A methionine on one helix of the target, a TusA family sulfurtransferase from Glaesserella sp., lies amid the site covered by the starting nanobody (VHH). Leucines give that helix a greasy face, with a lysine and an arginine alongside and a strand nearby.

Target sequence: MEYQLDLSDYRCPLPVLMTKRALHSLMPGERLSVIVRHDVSLNDFALLCEKIGARLLQSECLNNGKWTLQFELQAVSSD

Starting nanobody: QVQLQESGGGLVQAGGSLRLSCTASGRTSGIFYMGWFRQAPGKDREFVAAIDLGDGSTDNAGSVKGRFTISRDNAKNTVYLQMNSLKPEDTAVYYCAALTLIMRGRITPEIYWGQGTQVTVSS

Every verdict on binding is a prediction from a modelled interface score, and the structures too are computed, not measured. Numbering is sequential along each chain. All mutations are in the binder, mostly in its binding loops (CDRs), and each trial is compared with the reference, the best design so far.

Trial 1. What does Met103Thr/Glu110Asn do in CDR3, where Met103 rests on target Ser25 and Glu110 grazes target Tyr10 and Met18?

Prediction: It ranks about level with the reference, which stays. Thr103 has no lasting contact, while Asn110 still grazes the same residues. Binder Ile107 gains target Ala22, and binder Asp55 loses its salt bridge to target Lys20, so small changes may cancel.

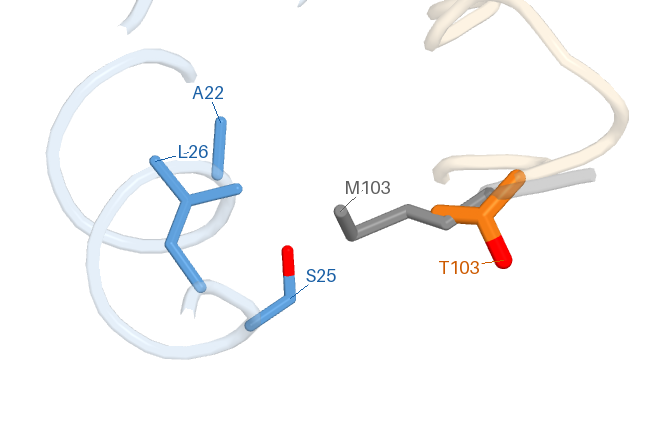
Met103Thr near target Ala22, Ser25 and Leu26, with the old side chain gray, the new one orange and target residues blue. Throughout, dashed lines are the polar contacts of just the one model drawn; the text goes by what most predictions agree on, which may be fewer bonds.

Trial 2. Glu110 only brushes target Tyr10 and Met18; how does the hydrophobic Glu110Leu fare?

Prediction: The ranking hardly moves, and the mutation is dropped. Leu110 finds no steady partner, though binder Ile111 reaches target Met18. Position 110 seems peripheral.

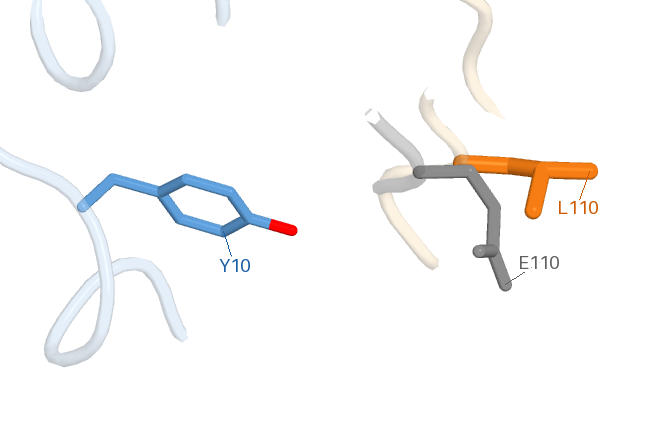
Glu110Leu beside target Tyr10.

Trial 3. CDR3's Leu99 sits against target Leu14 and Met18. What follows from Leu99Tyr?

Prediction: The design ranks worse, and the model cannot place it reliably. A large ring with a polar tip may not fit this hydrophobic spot.

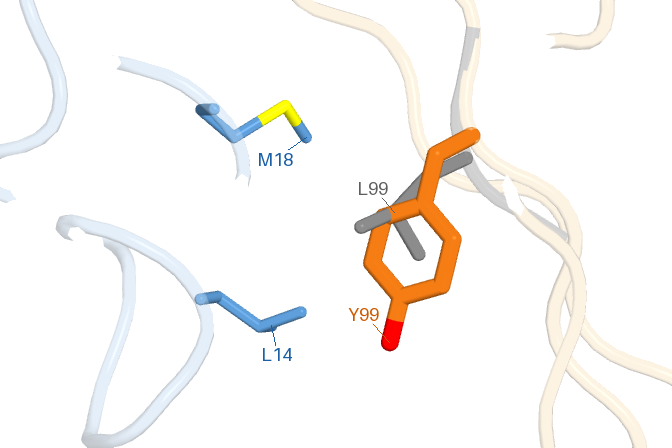
Leu99Tyr with target Leu14 and Met18.

Trial 4. In CDR1, Phe32 lies on target Met18 and Arg21, and Tyr33 on target Leu17. How does Phe32His/Tyr33Arg compare?

Prediction: The score shows no real difference, so the reference stands. His32 keeps only Arg21. Arg33 still covers Leu17 but puts positive charge near target Lys20, which loses its salt bridge to binder Asp52. The contacts do not explain why this costs so little.

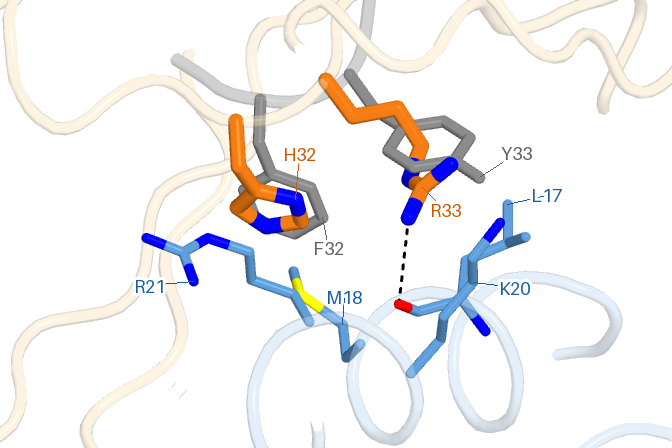
Phe32His/Tyr33Arg with target Leu17, Met18, Lys20 and Arg21.

Trial 5. What about Leu99Lys/Ile107Leu in CDR3, where Leu99 meets target Leu14 and Met18, and Ile107 meets target Tyr3 and Leu5?

Prediction: This pair is far inferior by the score, with no dependable binding arrangement. Burying lysine's charge is a plausible cause, but the reshaped side chain at 107 may contribute.

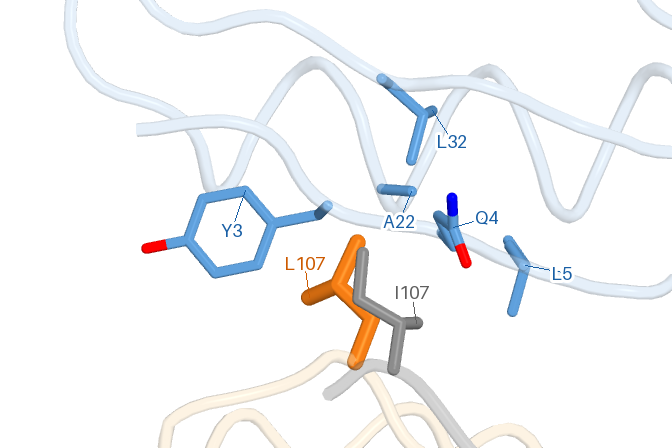
Ile107Leu among target Tyr3, Gln4, Leu5, Ala22 and Leu32.

Trial 6. Asp52 in CDR2 forms a salt bridge with target Lys20. What does the longer acid of Asp52Glu change?

Prediction: It ranks much the same and is not kept. Glu52 retains the bridge while binder Asp55 loses its own, suggesting that extra reach merely rearranges the pairing.

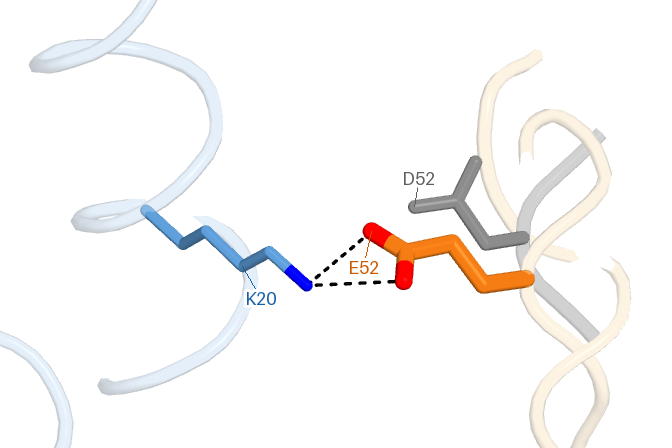
Asp52Glu with target Lys20.

Trial 7. How does Leu101Tyr fare in CDR3, where the leucine lies against target Arg21 and Ala22?

Prediction: It ranks worse, and its placement on the target is uncertain. The ring may be too bulky so close to the helix.

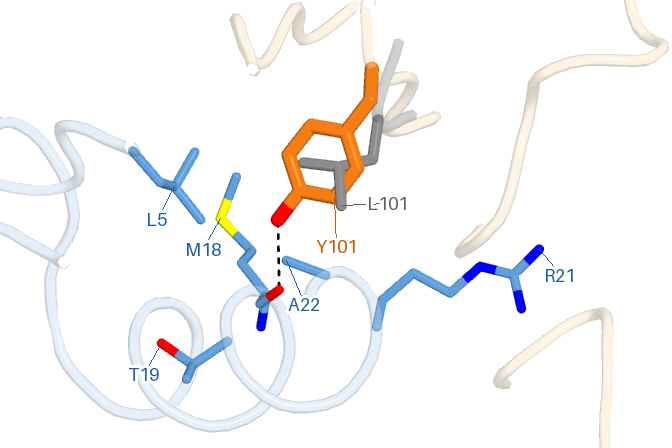
Leu101Tyr near target Leu5, Met18, Thr19, Arg21 and Ala22.

Trial 8. Arg104 in CDR3 has no steady hold on the target. What happens with Arg104Gly?

Prediction: The design ranks better and becomes the reference. Gly104 only skims target Tyr3, but binder Gly105 gains a backbone-to-backbone hydrogen bond with target Gln4. Glycine's flexibility probably lets the loop settle against the target's strand.

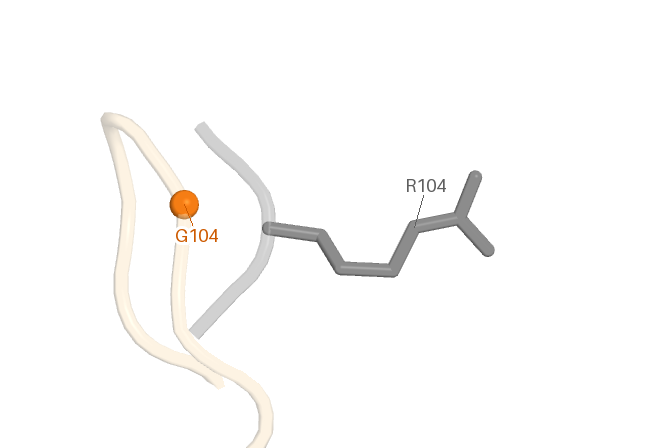
Arg104Gly, with no target residue near enough to draw.

Trial 9. Gly105 bonds to target Gln4, and Pro109 nestles among target Leu5, Leu7, Tyr10 and Met18. What comes of Gly105Tyr/Pro109Tyr?

Prediction: It ranks far worse. Tyr105 loses the backbone bond. Tyr109 hydrogen-bonds to the backbone of target Met18 and Ala22 but gives up Tyr10. Binder Met103 gains target Tyr3, while binder Phe32 and Leu99 lose Met18 and Leu14 respectively. The added bulk may displace the loops, though neither mutation can be singled out.

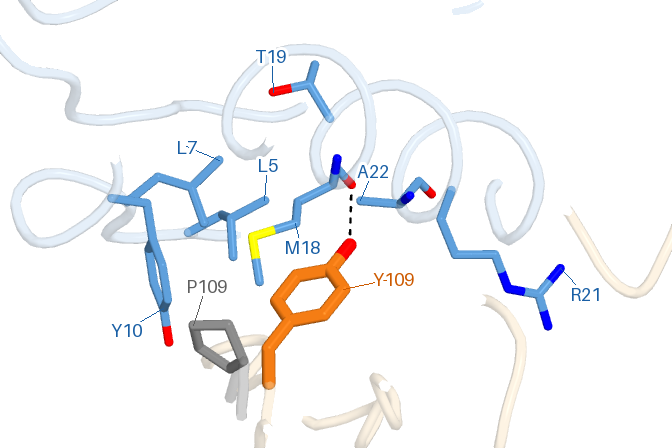
Pro109Tyr among target Leu5, Leu7, Tyr10, Met18, Thr19, Arg21 and Ala22.

Trial 10. With Leu99 on target Leu14 and Met18, and Glu110 at the fringe of target Tyr10 and Met18, where does Leu99Val/Glu110Arg land?

Prediction: It is superior by the score, and both mutations carry forward. Val99 keeps Met18, binder Tyr33 takes up Leu14, and Arg110 makes no stable contact. A compact hydrophobic residue at 99 would fit the tyrosine and lysine results, but the charge reversal at 110 could also matter.

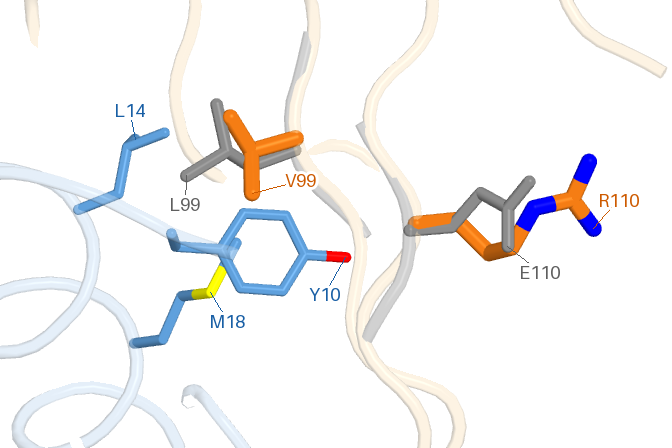
Leu99Val/Glu110Arg with target Tyr10, Leu14 and Met18.

Trial 11. Gly104 lightly touches target Tyr3. What does the reversion Gly104Arg do now?

Prediction: It ranks worse, so glycine stays. Arg104 finds no partner, the bond from binder Gly105 to target Gln4 disappears, and binder Tyr33 leaves target Leu14. This supports a backbone role for glycine.

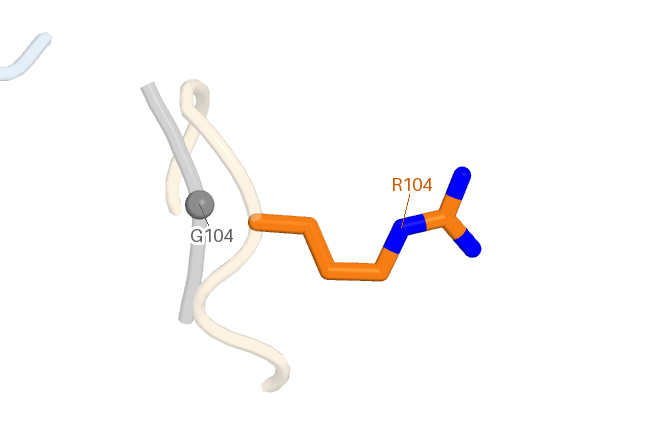
Gly104Arg, with no target residue within drawing range.

Trial 12. And Gly104Lys, replacing the same glycine at the edge of target Tyr3?

Prediction: The design is far inferior by the score. Lys104 holds nothing steadily, and the Gly105 bond to target Gln4 is lost again. The contacts do not show why lysine costs more than arginine.

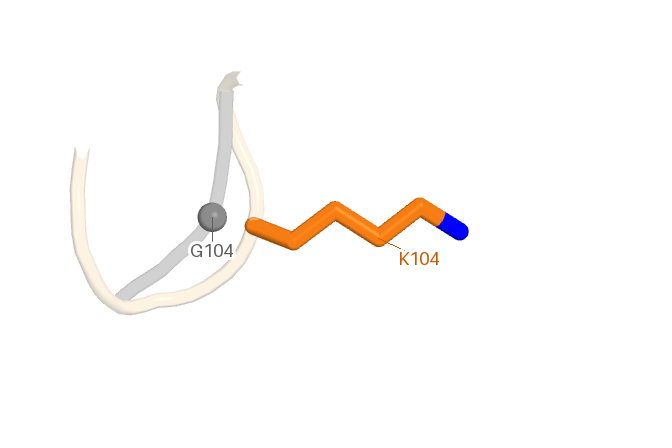
Gly104Lys, with no target residue close enough to show.

Trial 13. Phe32 covers target Met18 and Arg21. What is the effect of Phe32Leu?

Prediction: This ranks better and is the new reference. Leu32 lets go of Met18 but lies on Arg21 and hydrogen-bonds to it through the backbone. Binder Tyr33 trades target Leu14 for Arg21 and bonds to the backbone of target Leu17, while binder Asp52 adds a salt bridge to Arg21. Leucine seems to leave room for this network.

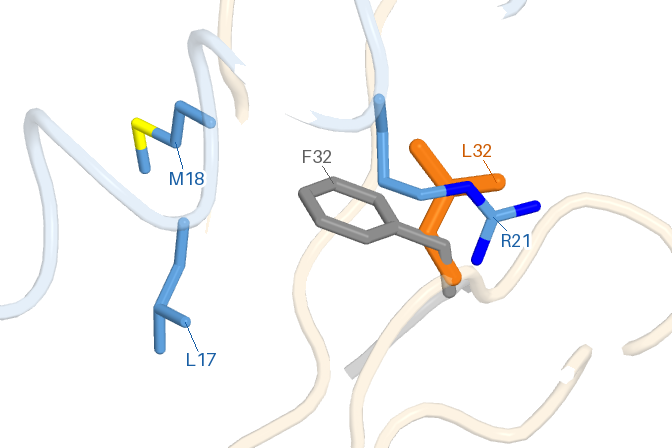
Phe32Leu with target Leu17, Met18 and Arg21.

Trial 14. Leu32 holds target Arg21, and Leu101 now spans target Met18, Arg21 and Ala22. How does Leu32Ile/Leu101Thr compare?

Prediction: It ranks far worse, with no trustworthy modelled fit. Both new side chains branch next to the backbone, and threonine is also shorter and more polar. Either could upset packing around Arg21.

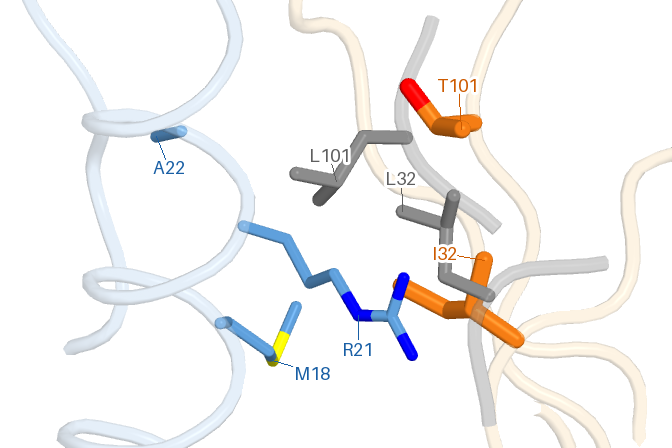
Leu32Ile/Leu101Thr with target Met18, Arg21 and Ala22.

Trial 15. In CDR3, Gly105 pairs with the backbone of target Gln4, while Thr108 has no regular contact. What does Gly105Arg/Thr108Ile bring?

Prediction: The pair is superior by the score and joins the reference. Arg105 preserves the backbone bond and lies against target Met1, which may add useful packing. Ile108 has no steady partner, but an effect on loop shape cannot be excluded.

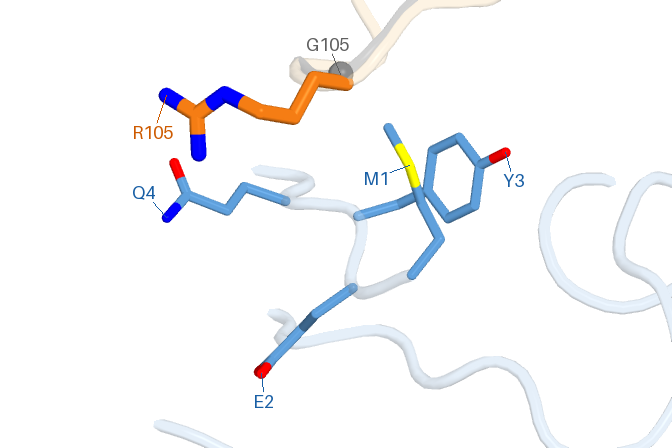
Gly105Arg beside target Met1, Glu2, Tyr3 and Gln4.

Trial 16. CDR3's Ile111 now contacts target Tyr10, Leu14 and Met18. What results from Ile111Asn?

Prediction: It ranks far worse. Asn111 retains only Tyr10. Binder Leu101 loses Met18 and binder Leu32 its hydrogen bond to target Arg21, though binder Asp59 gains target Pro13. A polar amide is probably a poor cover for this greasy patch.

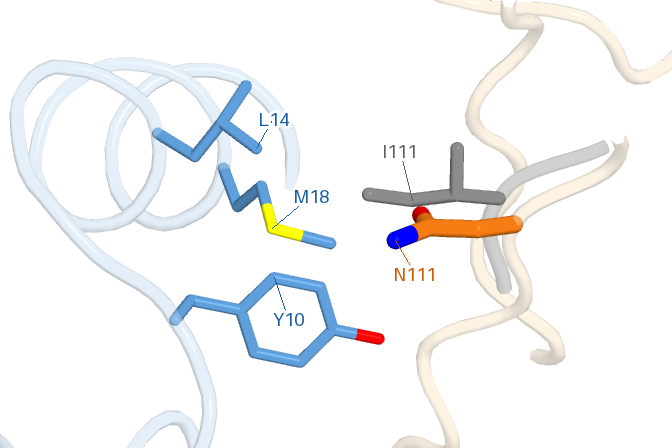
Ile111Asn with target Tyr10, Leu14 and Met18.

Trial 17. Asp52 bridges target Lys20 and Arg21, while Ile107 lies on target Tyr3 and Leu5 and pairs with the Gln4 backbone. How does Asp52Ile/Ile107Val fare?

Prediction: It is far inferior by the score. Ile52 forfeits the salt bridges, and Val107 loses Tyr3 but keeps the rest. The hydrogen bonds from binder Leu32 and Tyr33 vanish, as does Tyr33's packing on Arg21. Removing the acid may unravel that network, although valine's share is unknown.

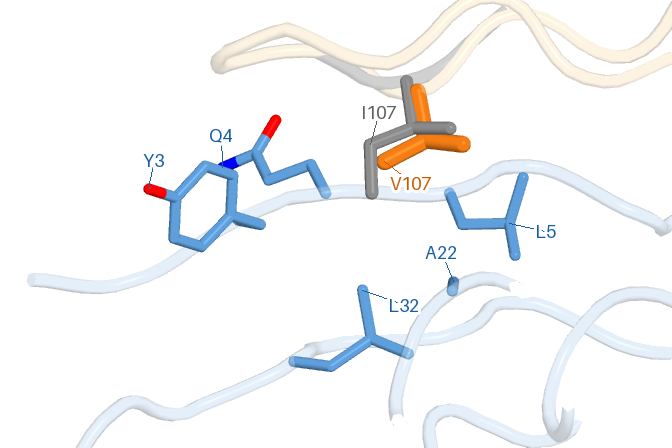
Ile107Val among target Tyr3, Gln4, Leu5, Ala22 and Leu32.

The best design comes from trial 15 and carries Phe32Leu/Leu99Val/Arg104Gly/Gly105Arg/Thr108Ile/Glu110Arg. It ranks far better than the start, with a confidently predicted interface.

Final nanobody: QVQLQESGGGLVQAGGSLRLSCTASGRTSGILYMGWFRQAPGKDREFVAAIDLGDGSTDNAGSVKGRFTISRDNAKNTVYLQMNSLKPEDTAVYYCAAVTLIMGRRIIPRIYWGQGTQVTVSS

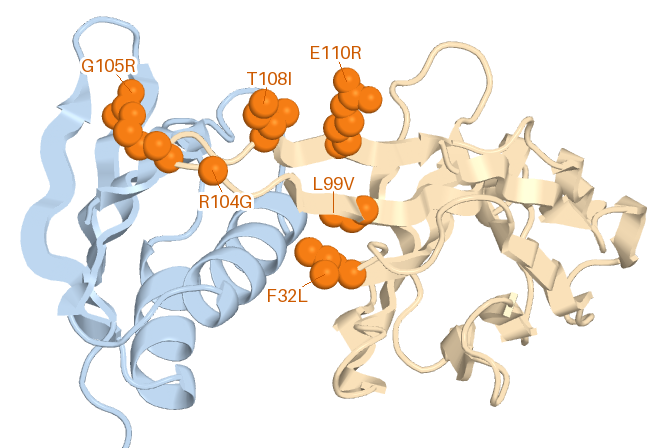
The final complex, with the target pale blue, the binder pale orange and side chains that differ from the start as orange spheres.

The predictions favor nonpolar side chains of modest size around target Met18: binder Val99, Leu101, Pro109 and Ile111. Framework Phe37 and Phe47, never varied, extend that cover to target Leu14 and Pro13. At target Lys20 and Arg21, they favor an acid at binder position 52, with Leu32 and Tyr33 holding Arg21, and Asp55 and Ser57 meeting Lys20. Along the target's strand, they favor glycine at 104, backbone bonds from Arg105 and Ile107 to Gln4, and isoleucine against Tyr3 and Leu5. Positions 103 and 110 appear more forgiving.

The clearest changes to avoid are tyrosine at 99 or 101, a long basic residue at 104 and a polar amide at 111. Charge at 99, bulk at 109 and loss of the acid at 52 are also suspect, though each was tried only alongside another mutation.